Designing a minibinder for a Gimesia monooxygenase

The target is the antibiotic biosynthesis monooxygenase from Gimesia.

Target sequence: MQETRKTPCYAVIFTSTQTDTQQGYTEMAARMQELAQQQPGFIRMESVRSPEGKGITISYWQDLPSIRGWKENPEHQEAQRLGKQKWYRDFTIEIAKIESVSHFPQD

Starting binder sequence: SYEEEAKKLIIEKFKKSPSVSYQFKHLLSLKEGGGDLSEEERKEDIEHFIEMMRKIFEQQGVDPKIISAIVELLRRLLLN

Computed backbone of the complex, before any changes:
Amino acid sequence: MQETRKTPCYAVIFTSTQTDTQQGYTEMAARMQELAQQQPGFIRMESVRSPEGKGITISYWQDLPSIRGWKENPEHQEAQRLGKQKWYRDFTIEIAKIESVSHFPQD
Amino acid sequence: SYEEEAKKLIIEKFKKSPSVSYQFKHLLSLKEGGGDLSEEERKEDIEHFIEMMRKIFEQQGVDPKIISAIVELLRRLLLN
Repeated sequence: MQETRKTPCYAVIFTSTQTDTQQGYTEMAARMQELAQQQPGFIRMESVRSPEGKGITISYWQDLPSIRGWKENPEHQEAQRLGKQKWYRDFTIEIAKIESVSHFPQD
Repeated sequence: SYEEEAKKLIIEKFKKSPSVSYQFKHLLSLKEGGGDLSEEERKEDIEHFIEMMRKIFEQQGVDPKIISAIVELLRRLLLN
């Protein structure tokens, strides 16, 4: 019996507000995007930032163990520590399970 | 030797991780820049970088004696 079943997908939603101290941020953010793309279970990532310094980054992962592996990655942890120390005034991390997907235009 | 293997592993990690190589070069430039950050902030950042490197190689199962050599080499390069 063959059955097409959509594998659960998870989103990590990172919302942040930047400080006035941004030296090194752009390079580190680019390096973290490259690193995330290499992680097991990574699907994709999208990011926006307003001129006022509010940012939203959403990464998409196959499962919760993949997200845990990313959270435990030492390079990622150091980037987060630097972010708390220098680049972010605040941030929030939320993990959501994606229950359905619709596209426009439709494939 | 442990030191030769430590150098090899550091170089290989720098080649494979732009994040690690960027952080190392940045920390090295702060040593030469003479204190745009406080000396305490610079040293704290260096120690955290070294701890990150230690964790990376521990997760890879590298011999603890080689990891000690890695840590010592990084301290020499960044703190002296």

Nothing here rests on measurement: every structure and every outcome is a computed prediction.

Is the binder double substitution p.Met52Phe and p.Ile56Leu predicted to be deleterious to binding?

Result: Yes, severely, compared with the starting design, our baseline. Both residues lie in helix 3 against target Pro74 and Glu75, and Met52 also reaches Glu78. The variant cannot be reliably placed on the target. This patch may need a close shape match, though neither substitution can be blamed alone.

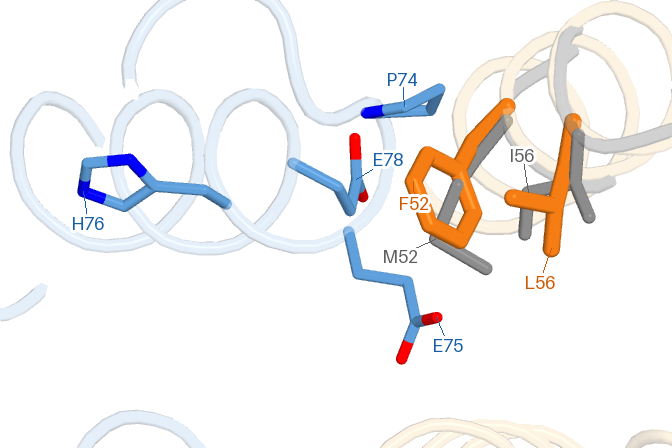
Substitutions p.Met52Phe and p.Ile56Leu, overlaid on the earlier pose near target Pro74, Glu75 and Glu78, with old side chains gray, new ones orange and target residues blue. Each close-up shows one of several predicted models, with close polar atoms joined by dashes; the discussion ignores those that don't recur across predictions.

Would you expect p.Gln23Ser with p.His26Phe to destabilise the complex?

Result: Yes, it is likely greatly destabilised. In binder helix 2, Gln23 rests against target Met28, while His26 has no consistent partner. Serine may be too short to keep that contact, but the variant's position is too uncertain to tell.

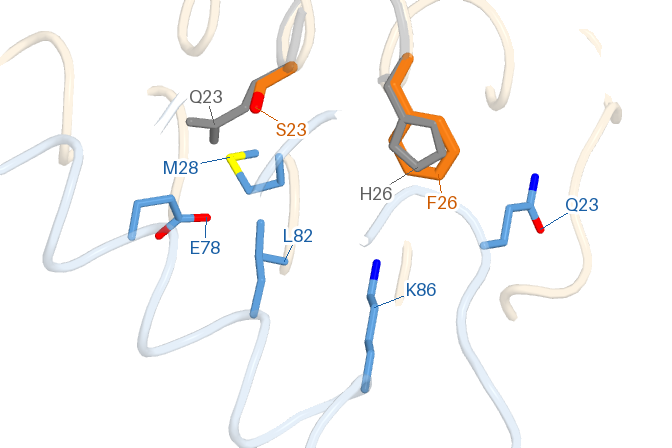
Substitutions p.Gln23Ser and p.His26Phe, overlaid on the earlier pose near target Met28, Leu82 and Lys86.

Does p.Pro18Tyr reduce predicted binding?

Result: Yes, sharply, and no dependable binding arrangement emerges. Binder Pro18 only grazes target Arg31 and Glu34, so lost contacts explain little. Proline's rigid backbone may shape the loop leading into helix 2.

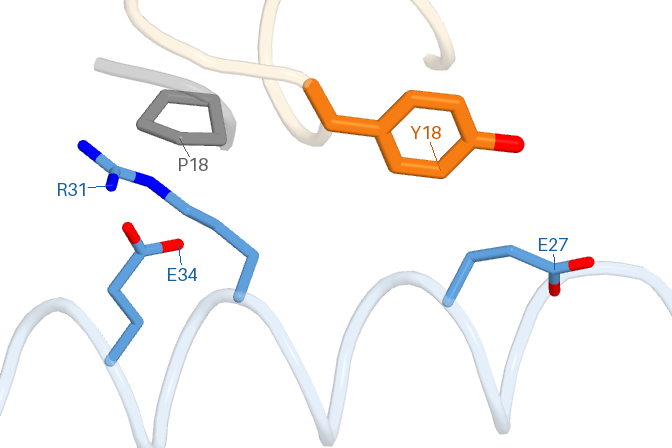
Substitution p.Pro18Tyr near target Glu27, Arg31 and Glu34.

If we introduce p.Ser17Tyr, p.Pro18Tyr, p.Gln23Arg and p.Asp45Glu, should we expect the binder to improve?

Result: No, expect a steep decline. In the baseline, binder Ser17 hydrogen-bonds to target Glu75, and Asp45 in helix 3 forms salt bridges with target Arg81 and Lys86. The variant's placement is unresolved. Since p.Pro18Tyr is damaging by itself, we learn little about the other three.

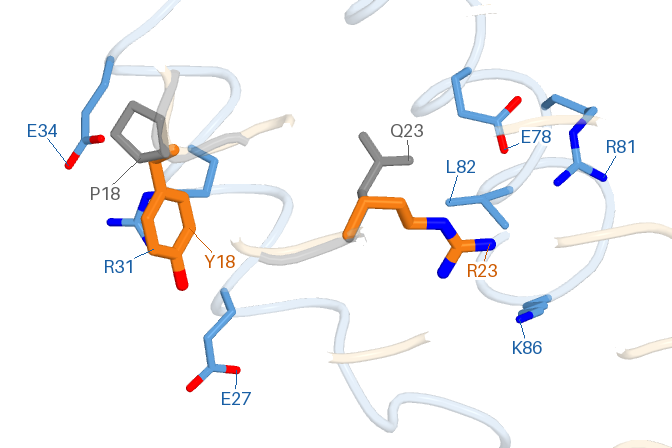
Substitutions p.Gln23Arg and p.Pro18Tyr, overlaid on the earlier pose near target Arg31, Glu34, Glu78 and Leu82.

Is p.Ser19Leu predicted to be deleterious?

Result: No, it is about neutral, and is not kept. In binder helix 2, Ser19 touches target Arg31, whereas leucine reaches Met28, Met32 and Glu75. Methionines suit a nonpolar partner, but binder Gln23 loses its own contact with Met28, which may cancel the gain.

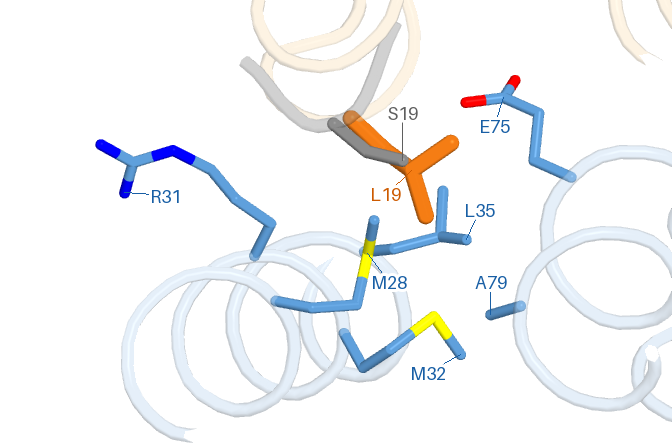
Substitution p.Ser19Leu among target Met28, Arg31, Met32 and Glu75.

Would you expect p.Lys13Met with p.His48Phe to destabilise the complex?

Result: Yes, it is likely destabilised. Binder Lys13, in helix 1, forms a salt bridge with target Glu75, and His48, in helix 3, lies against target Arg81. Methionine cannot form that bridge, and phenylalanine lacks histidine's polar atoms. Either could matter, as the variant's contacts cannot be established.

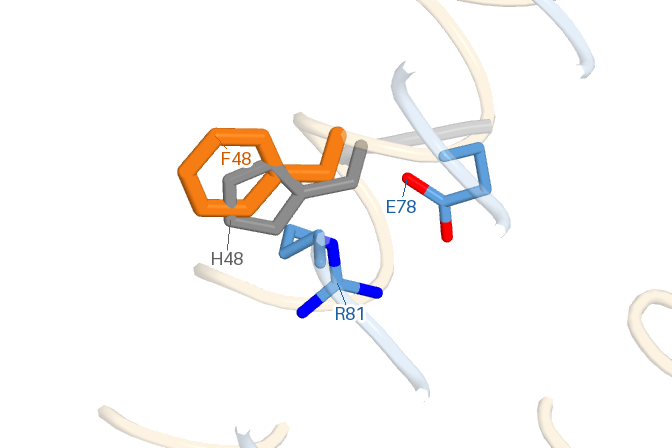
Substitution p.His48Phe beside target Glu78 and Arg81.

Does p.Leu37Glu reduce predicted binding?

Result: No, binding holds about level, and the baseline stays. Binder Leu37, in a loop, has no regular partner, while glutamate forms a salt bridge with target Lys86. The charges match, but a bridge from a flexible loop may add little.

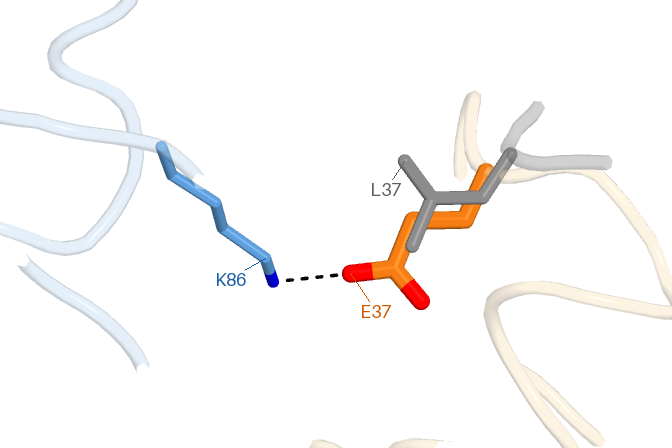
Substitution p.Leu37Glu beside target Lys86.

If we introduce p.Tyr22Phe, should we expect improvement?

Result: No, expect no meaningful change, so it is set aside. Either ring in binder helix 2 lies against target Glu27 and Met28, suggesting that the hydroxyl is dispensable.

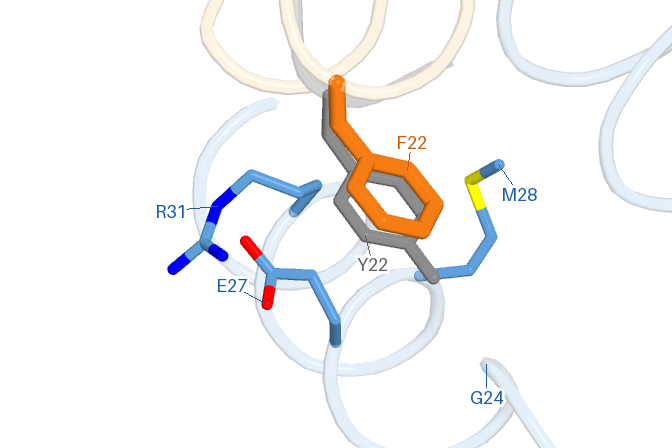
Substitution p.Tyr22Phe beside target Glu27, Met28 and Arg31.

Is p.His26Arg predicted to be deleterious?

Result: No, it is advantageous, and becomes the baseline. Binder His26 has no stable contact, and arginine puts a positive charge near target Lys86, which would ordinarily repel it. Meanwhile, target Arg31 trades binder Ser19 for Tyr22. Helix 2 may settle differently, but the contacts do not clearly explain the gain.

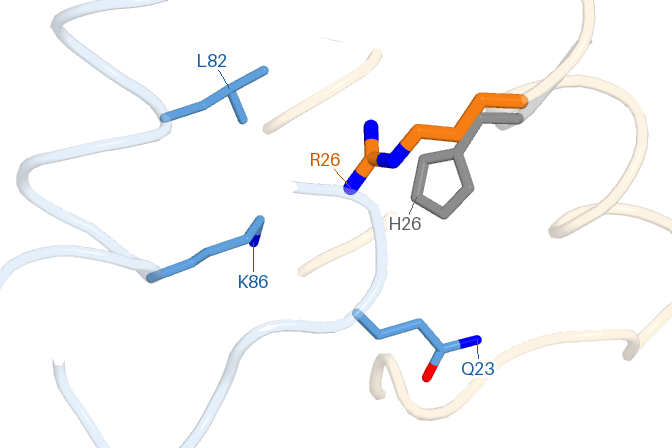
Substitution p.His26Arg near target Gln23, Leu82 and Lys86.

Would you expect p.Gln23Met to destabilise the complex?

Result: Yes, it is likely greatly destabilised. Binder Gln23 touches target Met28, seemingly a good partner for methionine, yet the variant finds no convincing position on the target. The contacts leave this unexplained.

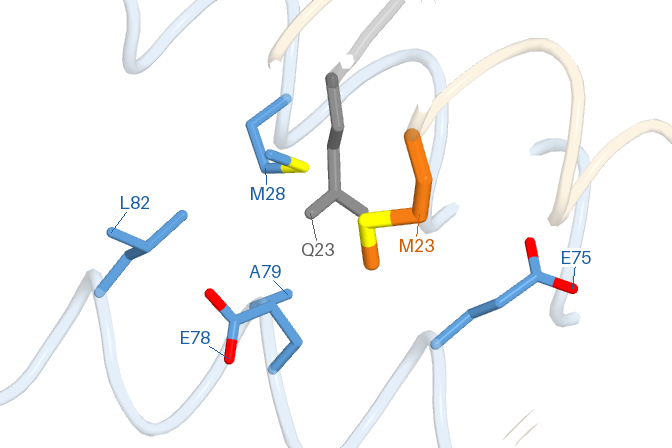
Substitution p.Gln23Met, overlaid on the earlier pose near target Met28, Glu78, Ala79 and Leu82.

Does combining p.Leu9Ala, p.Gln23Ala, p.Asp36Glu and p.Leu79Thr reduce predicted binding?

Result: Yes, drastically, leaving the binder's placement uncertain. Binder Leu9 in helix 1 and Leu79 in helix 4 have no lasting target contacts, and loop residue Asp36 only brushes target Gln23. Shrinking the leucines might weaken the binder's fold, and alanine at 23 might fall short of target Met28. These effects cannot be separated.

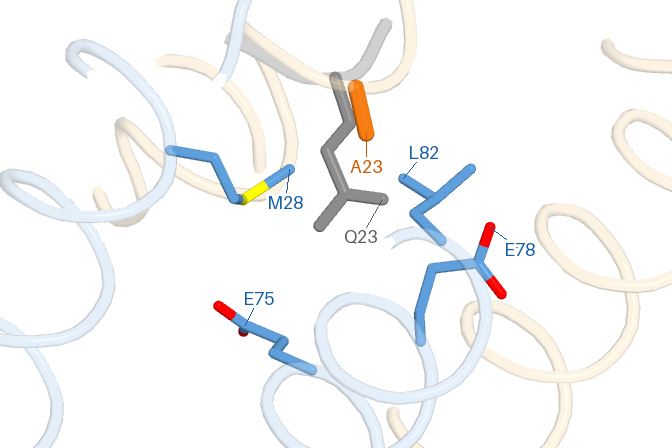
Substitution p.Gln23Ala near target Met28, Glu78 and Leu82.

If we introduce p.His48Gln, should we expect improvement?

Result: No, expect a decline. In this baseline, binder His48 both lies against target Arg81 and hydrogen-bonds to it. Glutamine keeps the contact but loses the bond. Neither glutamine nor the earlier phenylalanine offers histidine's combination of a flat ring and polar atoms, which may be what Arg81 favors.

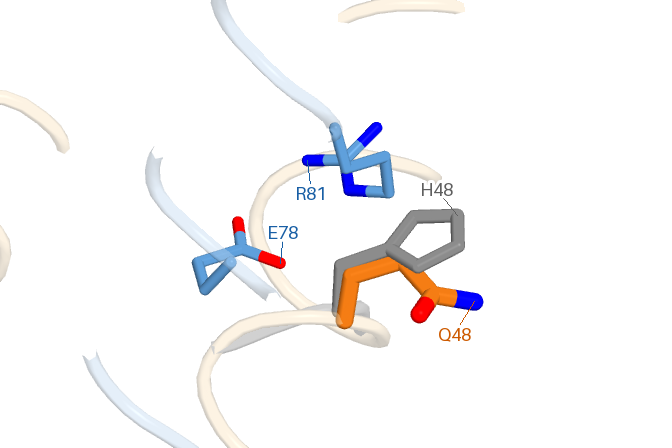
Substitution p.His48Gln beside target Glu78 and Arg81.

Is p.Ser19Leu predicted to be deleterious with Arg26 in the binder?

Result: Yes, deleterious. Binder Ser19 only skims target Arg31, Met32 and Glu75, while leucine engages Met28, Arg31 and Ala79. Binder Gln23 again loses Met28, and this time Asp45 also loses its salt bridge to target Lys86. Those losses may outweigh the added nonpolar contact.

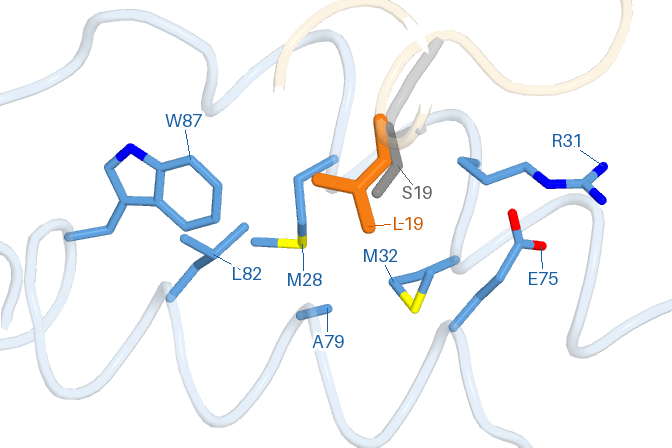
Substitution p.Ser19Leu near target Met28, Arg31 and Ala79, with the old binder overlaid on the new pose.

Would you expect p.Val20Ile, p.Leu37Phe, p.Glu44Gln and p.Gln59Leu together to destabilise the complex?

Result: Yes, it is likely destabilised. Binder residues 20 and 59 keep their respective partners, target Glu75 and Pro74. Phe37 meets target Lys86 more fully, residue 44 gives up a faint touch on Arg81, and Arg26 gains Leu82. However, target Glu75 loses its salt bridge with binder Lys13 and its contact with Ile56. That is a plausible cause, though no single substitution is implicated.

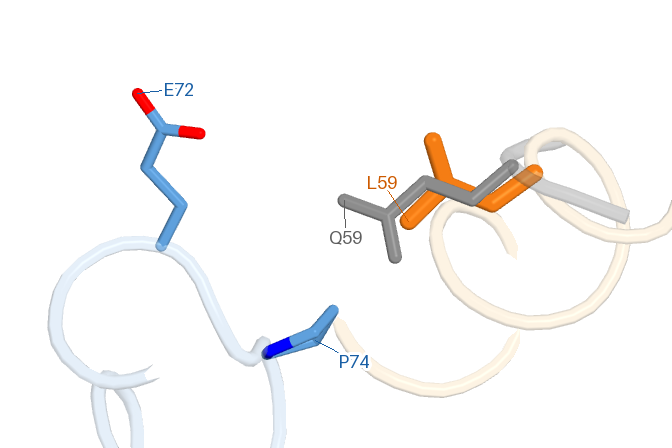
Substitution p.Gln59Leu beside target Glu72 and Pro74.

Does combining p.Ser19Leu, p.Tyr22Phe, p.Gln23Met and p.Ser29Arg reduce predicted binding?

Result: No, it increases it, and all four join the baseline. Binder Leu19 nestles against target Met28, Arg31, Met32 and Glu75. Met23 keeps Met28 and adds Glu78, Ala79 and Leu82. Phe22 retains Glu27 and Met28 but leaves Arg31, and position 29 still has no steady partner.

Leu19 and Met23 each lower predicted binding when added singly to the same baseline. Together they may form a continuous nonpolar surface around target Met28, with Met23 holding the contact that Gln23 loses beside leucine. Phe22 and Arg29 could also contribute, so the credit belongs to the set.

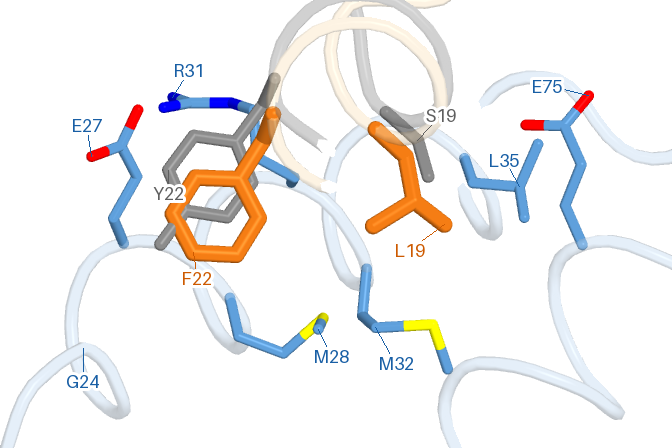
Substitutions p.Tyr22Phe and p.Ser19Leu beside target Glu27, Met28, Arg31 and Met32.

If we introduce p.Lys8Glu, p.Leu19Ser, p.Phe22Leu and p.Met23Ala, should we expect improvement?

Result: No, expect a large decline, with no trustworthy model of the complex. Binder Lys8 in helix 1 has no regular target contact, but the other three all touch target Met28. Shrinking them together probably strips away that nonpolar surface.

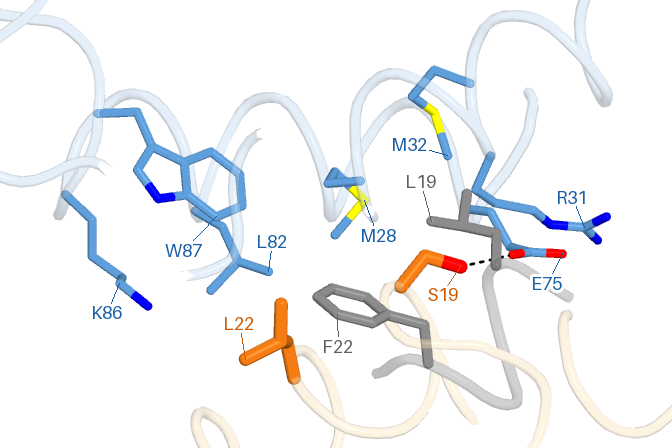
Substitutions p.Leu19Ser and p.Phe22Leu near target Met28, Arg31 and Met32.

Is p.Ser21Pro with p.Leu37Glu predicted to be deleterious?

Result: No, it is advantageous, and both are kept. Binder Glu37 turns a glancing contact with target Lys86 into a salt bridge. Position 21 has no steady target contact before or after, but proline may stiffen the start of helix 2. Binder Pro18 gains target Leu35, while Leu19 loses Arg31 and Met23 loses Leu82. Since p.Leu37Glu is neutral in the starting design, the bridge alone may not explain the gain.

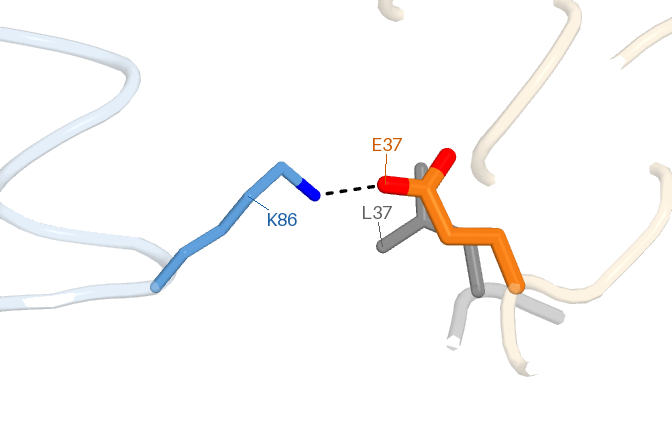
Substitution p.Leu37Glu beside target Lys86.

This design is the best overall, predicted to be far better than the start and confidently placed on the target. It carries p.Ser19Leu, p.Ser21Pro, p.Tyr22Phe, p.Gln23Met, p.His26Arg, p.Ser29Arg and p.Leu37Glu.

Final binder sequence: SYEEEAKKLIIEKFKKSPLVPFMFKRLLRLKEGGGDESEEERKEDIEHFIEMMRKIFEQQGVDPKIISAIVELLRRLLLN

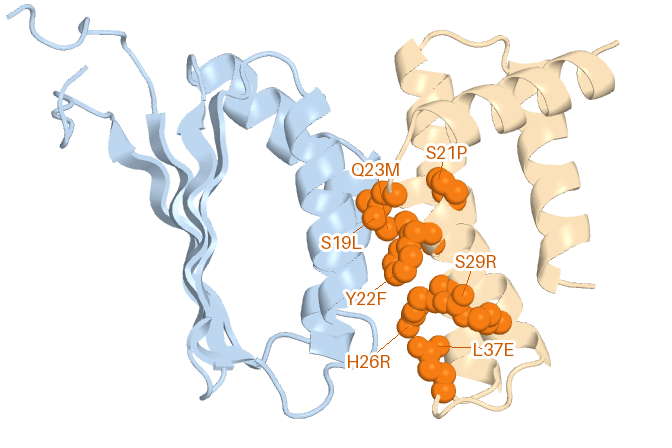
The whole final complex, with the target pale blue, the binder pale orange and side chains that differ from the start as orange spheres.

What does this target want from a binder? Around target Met28, Met32 and Ala79, the predictions favor a nonpolar cluster of binder Leu19, an aromatic ring at 22 and Met23, introduced together. They favor keeping Pro18 beside target Glu34 and Leu35. At target Glu75, the best design has a positive charge at binder 13, a hydrogen-bonding serine at 17 and nonpolar contact from Val20. Binder Met52 and Ile56 cover target Pro74 and Glu75, with Lys55 and Gln59 also against Pro74.

Near target Arg81 and Lys86, the predictions favor histidine at binder 48, acidic side chains at 37 and 45 and, despite its charge, arginine at 26. They argue against tyrosine at 18, glutamine at 48, replacing Met52 and Ile56 together with phenylalanine and leucine, shrinking the nonpolar cluster, and changing 19 or 23 in isolation.